Fitting a minibinder to a viral decorator protein

An exposed strand offers backbone hydrogen bonds, but water competes for every one of them. The site considered here, on a decorator protein from Casjensviridae, mixed such strands with glycines, aromatic rings and an acidic loop, so a binder had to suit polar and nonpolar surfaces side by side.

The target sequence: MTNFGPIAGVSVDNSNANGNIQLFAGESDIVTTQVQLVTGVAYVGGQVLGRVTASGLFAKHDPAATDGSQNATHILGYDVPTPTAGKWEGAYSGGVFNVDALTFNAASNTVQKKIAVFDGTNIVAQRLYGNPAPNSGPV

The starting design, a 77-residue minibinder: SYYFFMNGYYVLFAEDPNGNQHLRLAKTEDAAVKKAVKLAIEKGYKIVPPLHKFPGFDEKLFNKVFKKTQKILKKLQ

Modelled complex:
Amino acid sequence: MTNFGPIAGVSVDNSNANGNIQLFAGESDIVTTQVQLVTGVAYVGGQVLGRVTASGLFAKHDPAATDGSQNATHILGYDVPTPTAGKWEGAYSGGVFNVDALTFNAASNTVQKKIAVFDGTNIVAQRLYGNPAPNSGPV
Amino acid sequence: SYYFFMNGYYVLFAEDPNGNQHLRLAKTEDAAVKKAVKLAIEKGYKIVPPLHKFPGFDEKLFNKVFKKTQKILKKLQ
């Protein structure tokens, strides 16, 4: 894998695989922090995360959960196919994101449900309109 | 992985008192420096390197903004 900006200047469809899609919906304030992931599962960049209250570890957001991970608070910054116990990973805790770039639980199967996942948080998910990213699809 | 969100943009990182980093993007070096100086002066944030190099991060463009911003802030002390 190339470092950052791996195929500069190549246009990609907003509906492509997660690795080739515009993540941000503008130049708004983006807040990053560090999280530790629940192990034993693979994560992709853009995965919506919630914190398991008992452990403080972050799992994939699940609206049907009762362990704290039903509360979406973070977005994973990059792929972590094999999370390591105790390792700190980069995540977003605030900003305005392209809803189509995020990975949601299957229960969040409409744009309206996906937007509502972040109600009351410092994260906003919205459709990518207005100012398209140079390498993204429609705005 | 995904990594087109910062391609070709100047970036800055500003650390708040809780240790969280605020990322801003701009299409020109001067616009990014202005945003960085504004965050430092108006919010008291520290202008810092990133904790993680997220996909699409352009270190060359970041360094241009970082160096110029630190020079300006040093003169304002």
């Amino acid at each position: 894998m190339t470092n950052f900006g791996p195929i500069a200047g190549v246009s990609v469809d907003n509906s492509n695989a997660n690795g080739n899609i515009q993540l941000f919906a503008g130049e708004s304030d983006i807040v990053t922090t560090q999280v530790q992931l629940v192990t034993g599962v693979a994560y992709v960049g853009g995965q919506v995360l919630g914190r398991v209250t008992a452990s403080g570890l972050f799992a994939k957001h699940d609206p049907a959960a009762t362990d704290g991970s039903q509360n979406a608070t973070h977005i994973l910054g990059y792929d972590v196919p094999t999370p390591t116990a105790g390792k700190w990973e980069g995540a977003y805790s605030g900003g305005v994101f392209n809803v189509d770039a995020l990975t949601f639980n299957a229960a969040s199967n409409t744009v309206q449900k996906k937007i509502a996942v972040f109600d009351g948080t410092n994260i906003v998910a919205q459709r990518l309109y207005g100012n398209p990213a140079p390498n993204s699809g429609p705005v | 992985s995904y990594y087109f969100f910062m391609n070709g943009y100047y970036v800055l990182f500003a650390e708040d008192p809780n240790g969280n980093q605020h990322l801003r993007l701009a299409k020109t070096e001067d616009a990014a420096v202005k945003k960085a100086v504004k965050l430092a002066i108006e919010k008291g944030y520290k202008i810092v390197p990133p904790l993680h190099k997220f996909p699409g991060f352009d270190e060359k463009l970041f360094n241009k903004v970082f160096k110029k911003t630190q020079k300006i802030l040093k003169k304002l002390q």

All structures and binding changes below came from computer predictions, with nothing measured at the bench.

In the starting model, the binder's second strand paired with the target's backbone, Gln21 to Thr32 and Leu23 to Ile30. The binder's Arg24 and Lys35 formed salt bridges with the target's Asp29 and Glu27, while two binder loops, one at the N-terminus and one around His52 and Phe54, touched the surface nearby. Each variant was compared with the working design, the best one up to that point.

With F5L+L25I, predicted binding went down. In the binder's N-terminal loop, Phe5 had grazed the target's Gln22 and Leu23, and the smaller leucine lost touch. On the second strand, position 25 traded a faint contact with the target's Phe24 for one with Glu27. The binder also shifted, blurring the cause, and the start remained the working design.

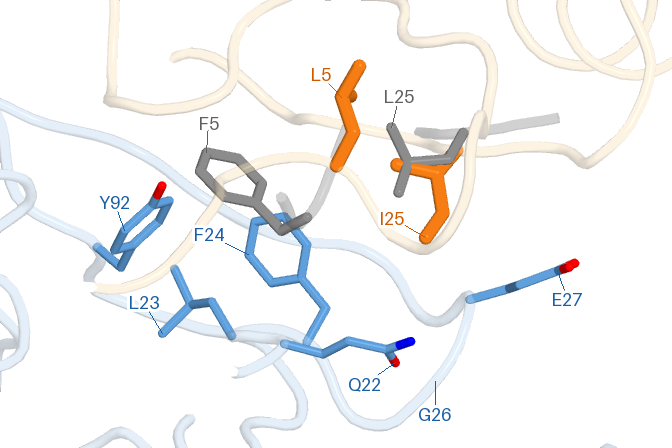
F5L+L25I near the target's Gln22, Leu23, Phe24 and Glu27, with old side chains gray, new ones orange and target residues blue. The close-ups each come from a single predicted structure, whose polar contacts are dashed; the discussion ignores those that don't recur across predictions.

For S1E+F4I+F5L+N20L, the computed verdict was a large loss. The three N-terminal residues had made only light contacts, and the binder's Asn20 had rested against the target's Val31. The variant could not be placed reliably. Glutamate near the target's Asp79 or the removal of two rings might have hurt.

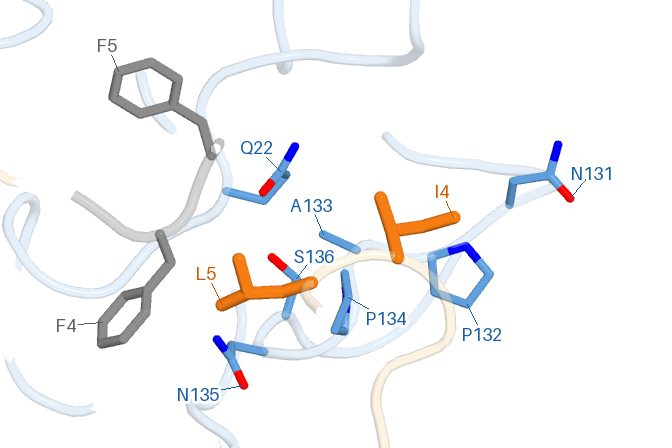
F5L and F4I laid onto the earlier pose, with the target's Gln22 and Asn131 through Ser136.

Given L23V+R24H+L25I+F57Y, the model expected greatly diminished binding and found no convincing arrangement. Three substitutions fell on the pairing strand, shortening the leucine that lay against the target's Ile30 and removing the salt bridge to Asp29. The binder's Phe57, in a loop, had made no lasting contact.

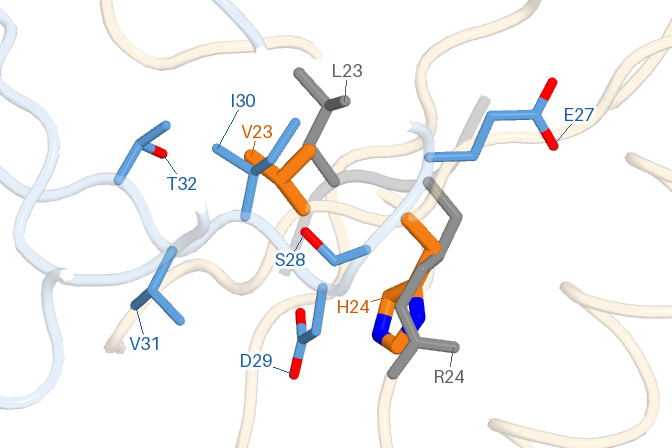
L23V and R24H laid onto the earlier pose, beside the target's Glu27 through Thr32.

What Y2I+R24N did to predicted binding was lower it sharply, leaving the complex uncertain. The binder's Tyr2 had covered the target's Gly45 and Gly46, and Arg24 had supplied a charge for Asp29 that asparagine lacks. Their separate effects could not be told apart.

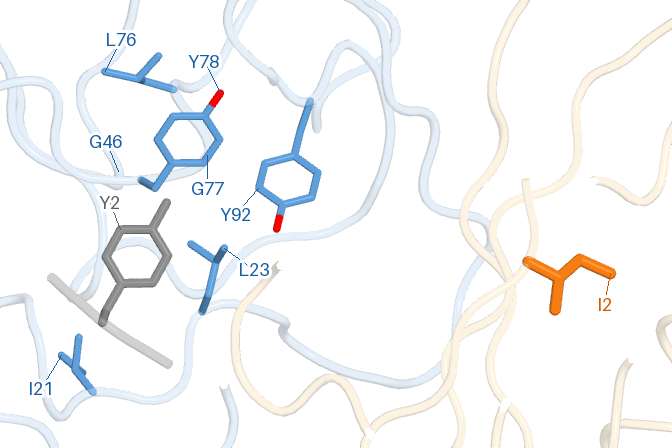
Y2I laid onto the earlier pose, near the target's Ile21, Gly46 and Tyr78.

S1D+Y2S+P55S came out neutral in the calculation and was not kept. The binder's first two residues let go of the target, but Ser55 held proline's contact with the target's Tyr78 and added a backbone hydrogen bond to Gly77. Unlike proline, serine has a backbone NH to donate. Gains and losses may have cancelled as the binder shifted.

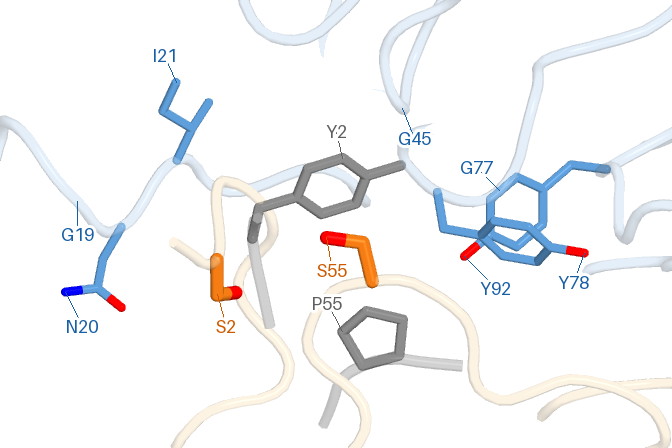
Y2S and P55S with the target's Gly45, Gly77 and Tyr78.

Given Y2F+F5H+N20Q+G56E, expected binding was essentially unaltered, so the working design stayed. The binder's Phe2 left the target's glycine pair, His5 and Gln20 preserved their predecessors' contacts, and loop position 56 remained unengaged. Tyr2 again looked dispensable.

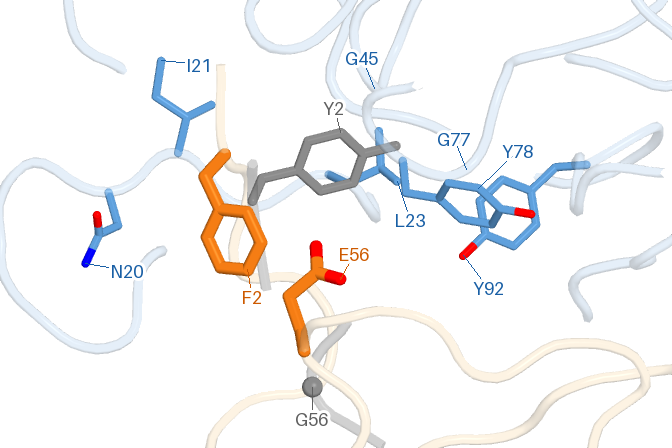
Y2F and G56E with the target's Ile21, Gly45 and Tyr78.

With Y3F+M6Q+R24E, predicted binding stayed about level, and the variant was set aside. The binder's position 3 lost its backbone bond to the target's Gly19, while Gln6 met Gln22 and bonded to the backbone of Phe24, which methionine had only brushed. Glu24, now sharing the charge of the target's Asp29, lost that contact. The binder sat in a different orientation, so this said little about the salt bridge's value in the original one.

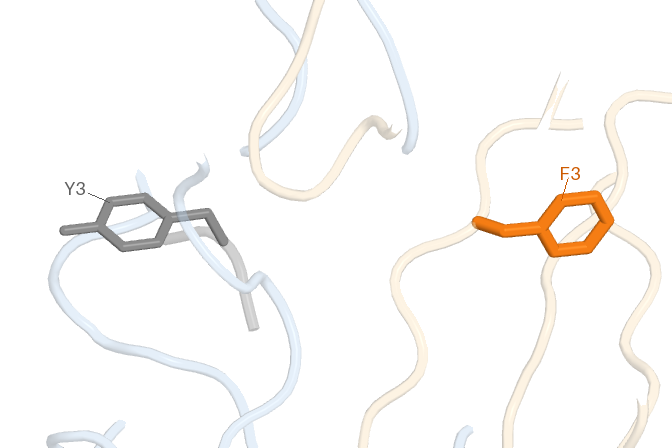
Y3F with the old binder laid onto the new pose, where no target residue is close enough to be drawn.

The modelled verdict on Y9Q+K35E+F54Q+P55V was a heavy loss, with no dependable placement. The binder's Tyr9, on the first strand, and Lys35, on a helix, had both faced the target's Glu27, which a glutamate could repel. The binder's Phe54 had covered the target's Thr32, Gly77, Tyr78, Gly90, Ala91 and Tyr92, with Pro55 alongside. Glutamine was probably a poor cover for that patch.

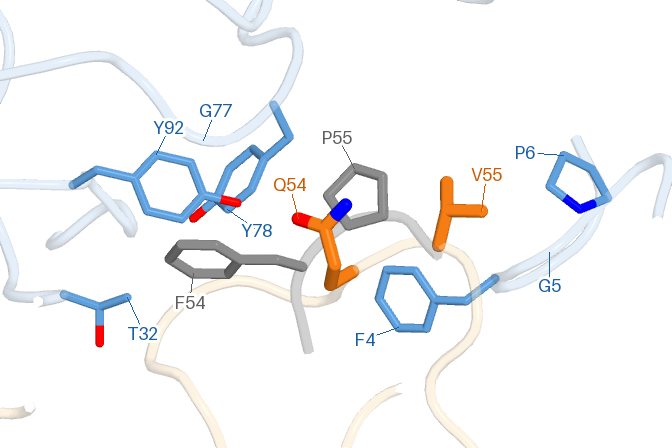
F54Q and P55V laid onto the earlier pose, by the target's Thr32, Gly77, Tyr78 and Tyr92.

Given Q21H+H22W+H52L, the model anticipated much weaker binding and gave no trustworthy complex. The binder's Gln21 had paired with the target's Thr32, and His22 and His52 had hydrogen-bonded to Asp29 and Gln34. Leucine cannot make such a side-chain bond, and tryptophan may have crowded the strand.

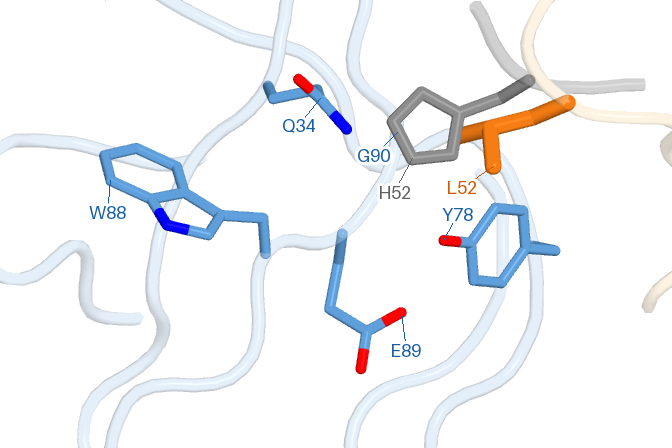
H52L near the target's Gln34, Trp88, Glu89 and Gly90.

Under S1H+F5L+H22F, predicted binding fell steeply and the pose became unclear. The binder's Ser1 and Phe5 had touched the target lightly, whereas His22 had bonded to Asp29. Phenylalanine offers a carboxylate no hydrogen bond, although F5L had also appeared in earlier losses.

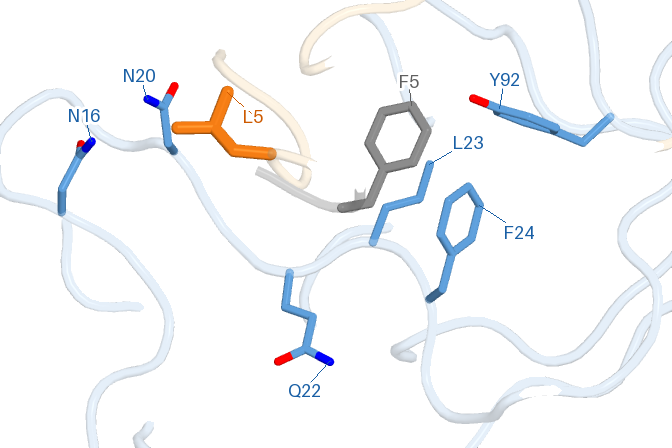
F5L near the target's Asn20, Gln22, Leu23 and Phe24.

For Y2L+H52F+F57V, the computed verdict was a gain, and this became the working design. The binder's Phe52 gave up histidine's hydrogen bond to the target's Gln34 but still lay against Gln34, Glu89 and Gly90, and now reached Trp88. Leu2 left the glycine pair to skim the target's Gly19, and position 57 stayed clear. The new aromatic contact was a plausible cause, though it was not isolated.

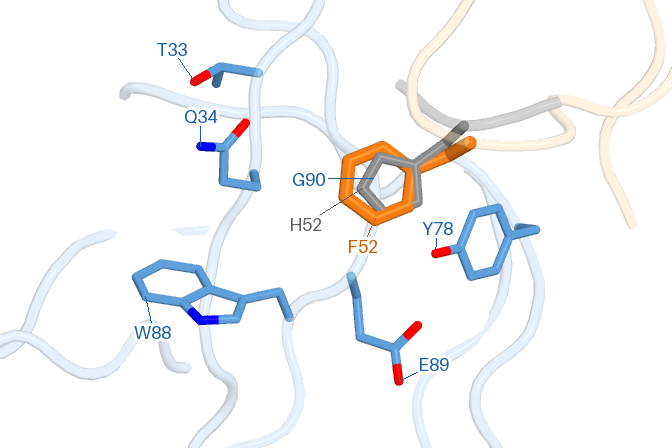
H52F beside the target's Gln34, Trp88, Glu89 and Gly90.

Given F5S+F52Y, expected binding was sharply diminished. The binder's Ser5 exchanged the ring's contact with the target's Gln22 for a backbone bond to Ile21. Tyr52 hydrogen-bonded to Gln34 and touched Tyr78, but lost Trp88 and Glu89. The new bonds apparently did not repay the lost packing.

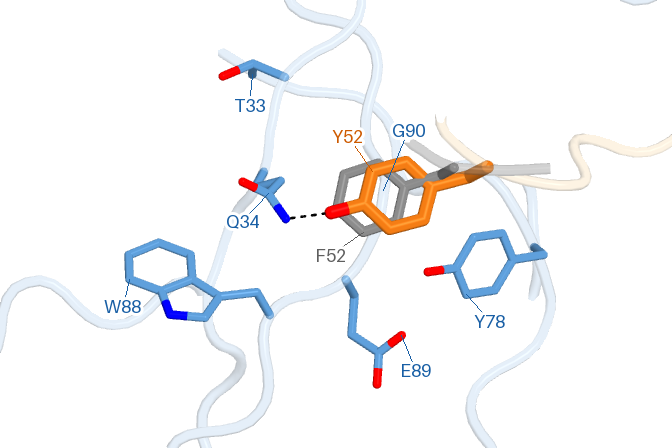
F52Y beside the target's Gln34, Tyr78, Trp88 and Gly90.

What happened with F5Y+R24Y+F52P was that predicted binding plunged, with no credible placement. The binder's Phe5, beside the target's Gln22, gained a hydroxyl, the charge facing Asp29 disappeared, and proline replaced the ring against Trp88. Proline could also have distorted that loop.

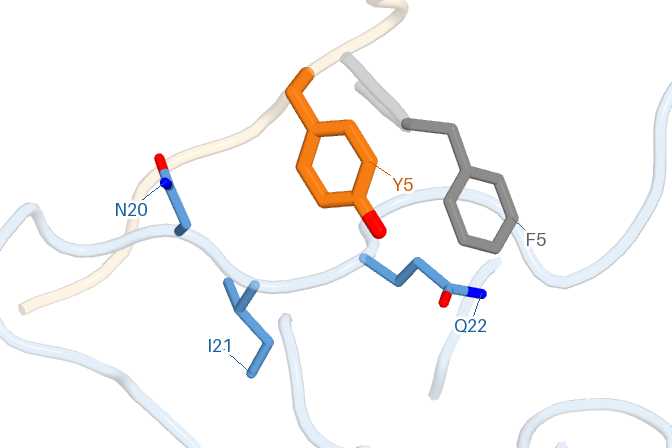
F5Y laid onto the earlier pose, near the target's Asn20, Ile21 and Gln22.

H22P+F54M was judged a large predicted loss, and its complex was unresolved. The binder's His22 by then only brushed the target's Ile30 and Val31, but proline tends to disrupt a strand. Methionine also replaced the ring lying on the target's Thr32, Gly77, Gly90 and Tyr92.

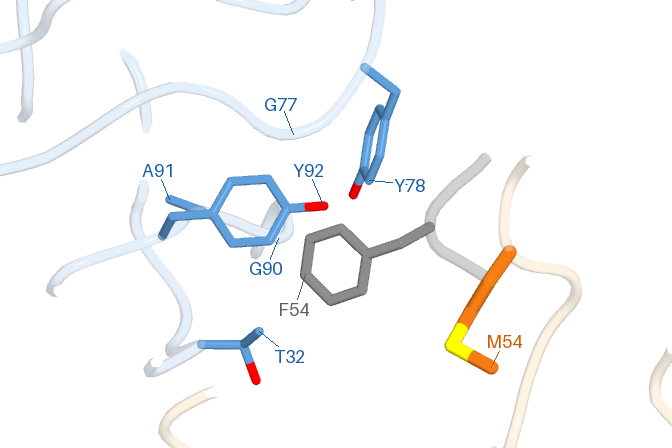
F54M laid onto the earlier pose, by the target's Thr32, Gly77, Gly90 and Tyr92.

Given L12F+F54N, the model expected improved binding, and both substitutions were carried forward. Position 12, on the binder's first strand, touched the target in neither form. Asn54 traded the ring's broad contact for a hydrogen bond to the target's Tyr92. Elsewhere, the binder's Tyr9 met Glu27 and its pairing strand engaged Thr32 more fully, while Phe52 left Gln34 and Trp88. These contacts did not clearly explain the gain, but they suggested that the earlier losses were not simply the price of removing Phe54.

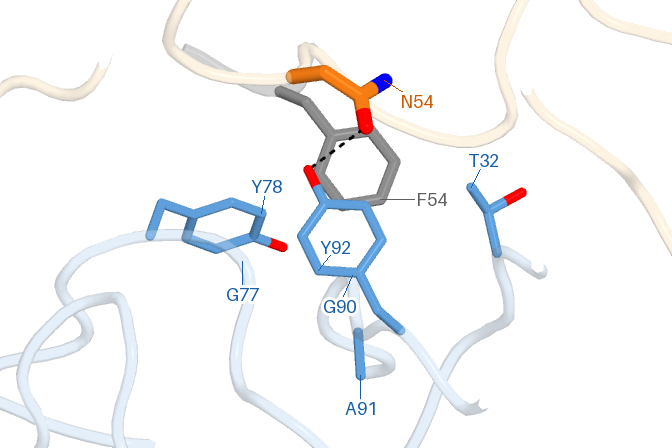
F54N with the target's Thr32, Gly77, Gly90 and Tyr92.

With Y3K+M6Y+N18D+V57F, predicted binding went up, giving a new working design. Where the binder's Tyr3 had leaned on the target's Ile21, Lys3 bonded to its backbone and lay against Asn20. Tyr6 reached the target's Phe24, which methionine had not held, while loop positions 18 and 57 stayed off the interface. The binder's Ser1 also bonded to Asp79, and Phe52 reached Gly77. A better-seated N-terminal loop may have accounted for the gain.

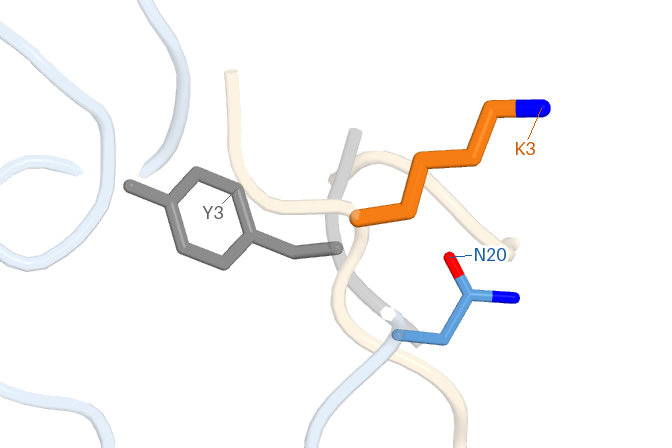
Y3K near the target's Asn20, with the old binder laid onto the new pose.

The computed verdict on R24N+F52Q was a large loss. The binder's Arg24 had rested against the target's Asp29, and Phe52 had come to cover the patch once occupied by Phe54. Neither replacement held a contact, and the binder moved to a different pose, possibly for want of that aromatic anchor.

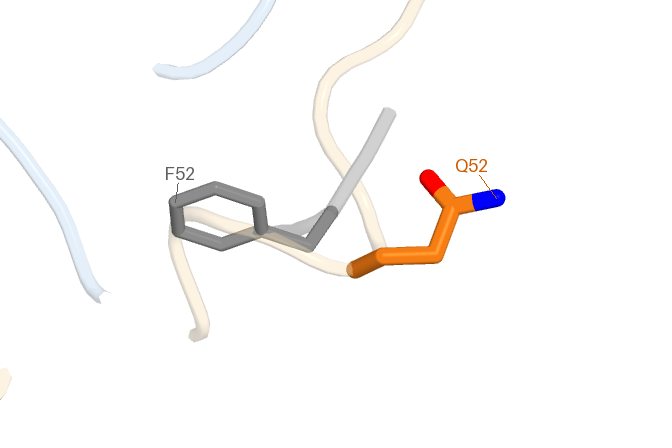
F52Q with the old binder laid onto the new pose, where no target residue is close enough to be drawn.

The best design overall therefore carried Y2L+Y3K+M6Y+L12F+N18D+H52F+F54N, with position 57 back at phenylalanine. It was predicted to bind far better than the start, with a confidently modelled interface.

The final sequence: SLKFFYNGYYVFFAEDPDGNQHLRLAKTEDAAVKKAVKLAIEKGYKIVPPLFKNPGFDEKLFNKVFKKTQKILKKLQ

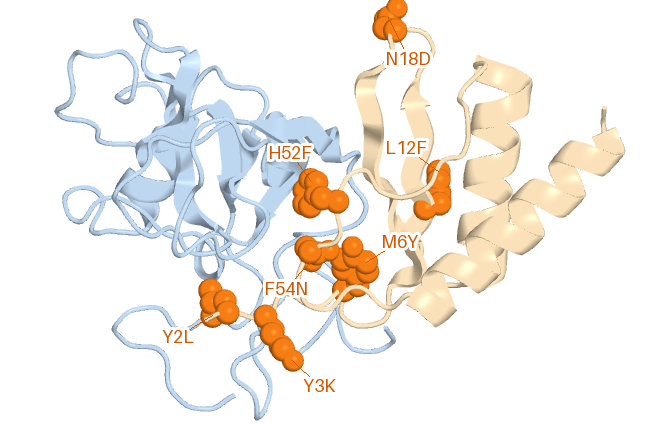
The whole final complex, with the target pale blue, the binder pale orange and side chains that differ from the start as orange spheres.

The predictions favored a binder that paired its backbone with the target's Ile30 and Thr32 through positions 23 and 21, with leucine at 23 covering Ile30. They favored a hydrogen-bonding histidine at 22 and arginine at 24 beside the target's Asp29, and lysine at 35 opposite Glu27. Phenylalanine at binder position 52 suited the patch around the target's Gly77, Tyr78, Gly90 and Tyr92, with room for a small polar residue at 54. The N-terminal loop did best bonding to the backbone of the target's Ile21, with rings at 4, 5 and 6 against Ile21, Leu23 and Phe24.

Combinations to avoid included proline or bulky aromatics at binder position 22, leucine or serine at 5, an acid at 35, and replacements for Phe52. Since every variant changed several residues, these preferences remained inferences from combinations.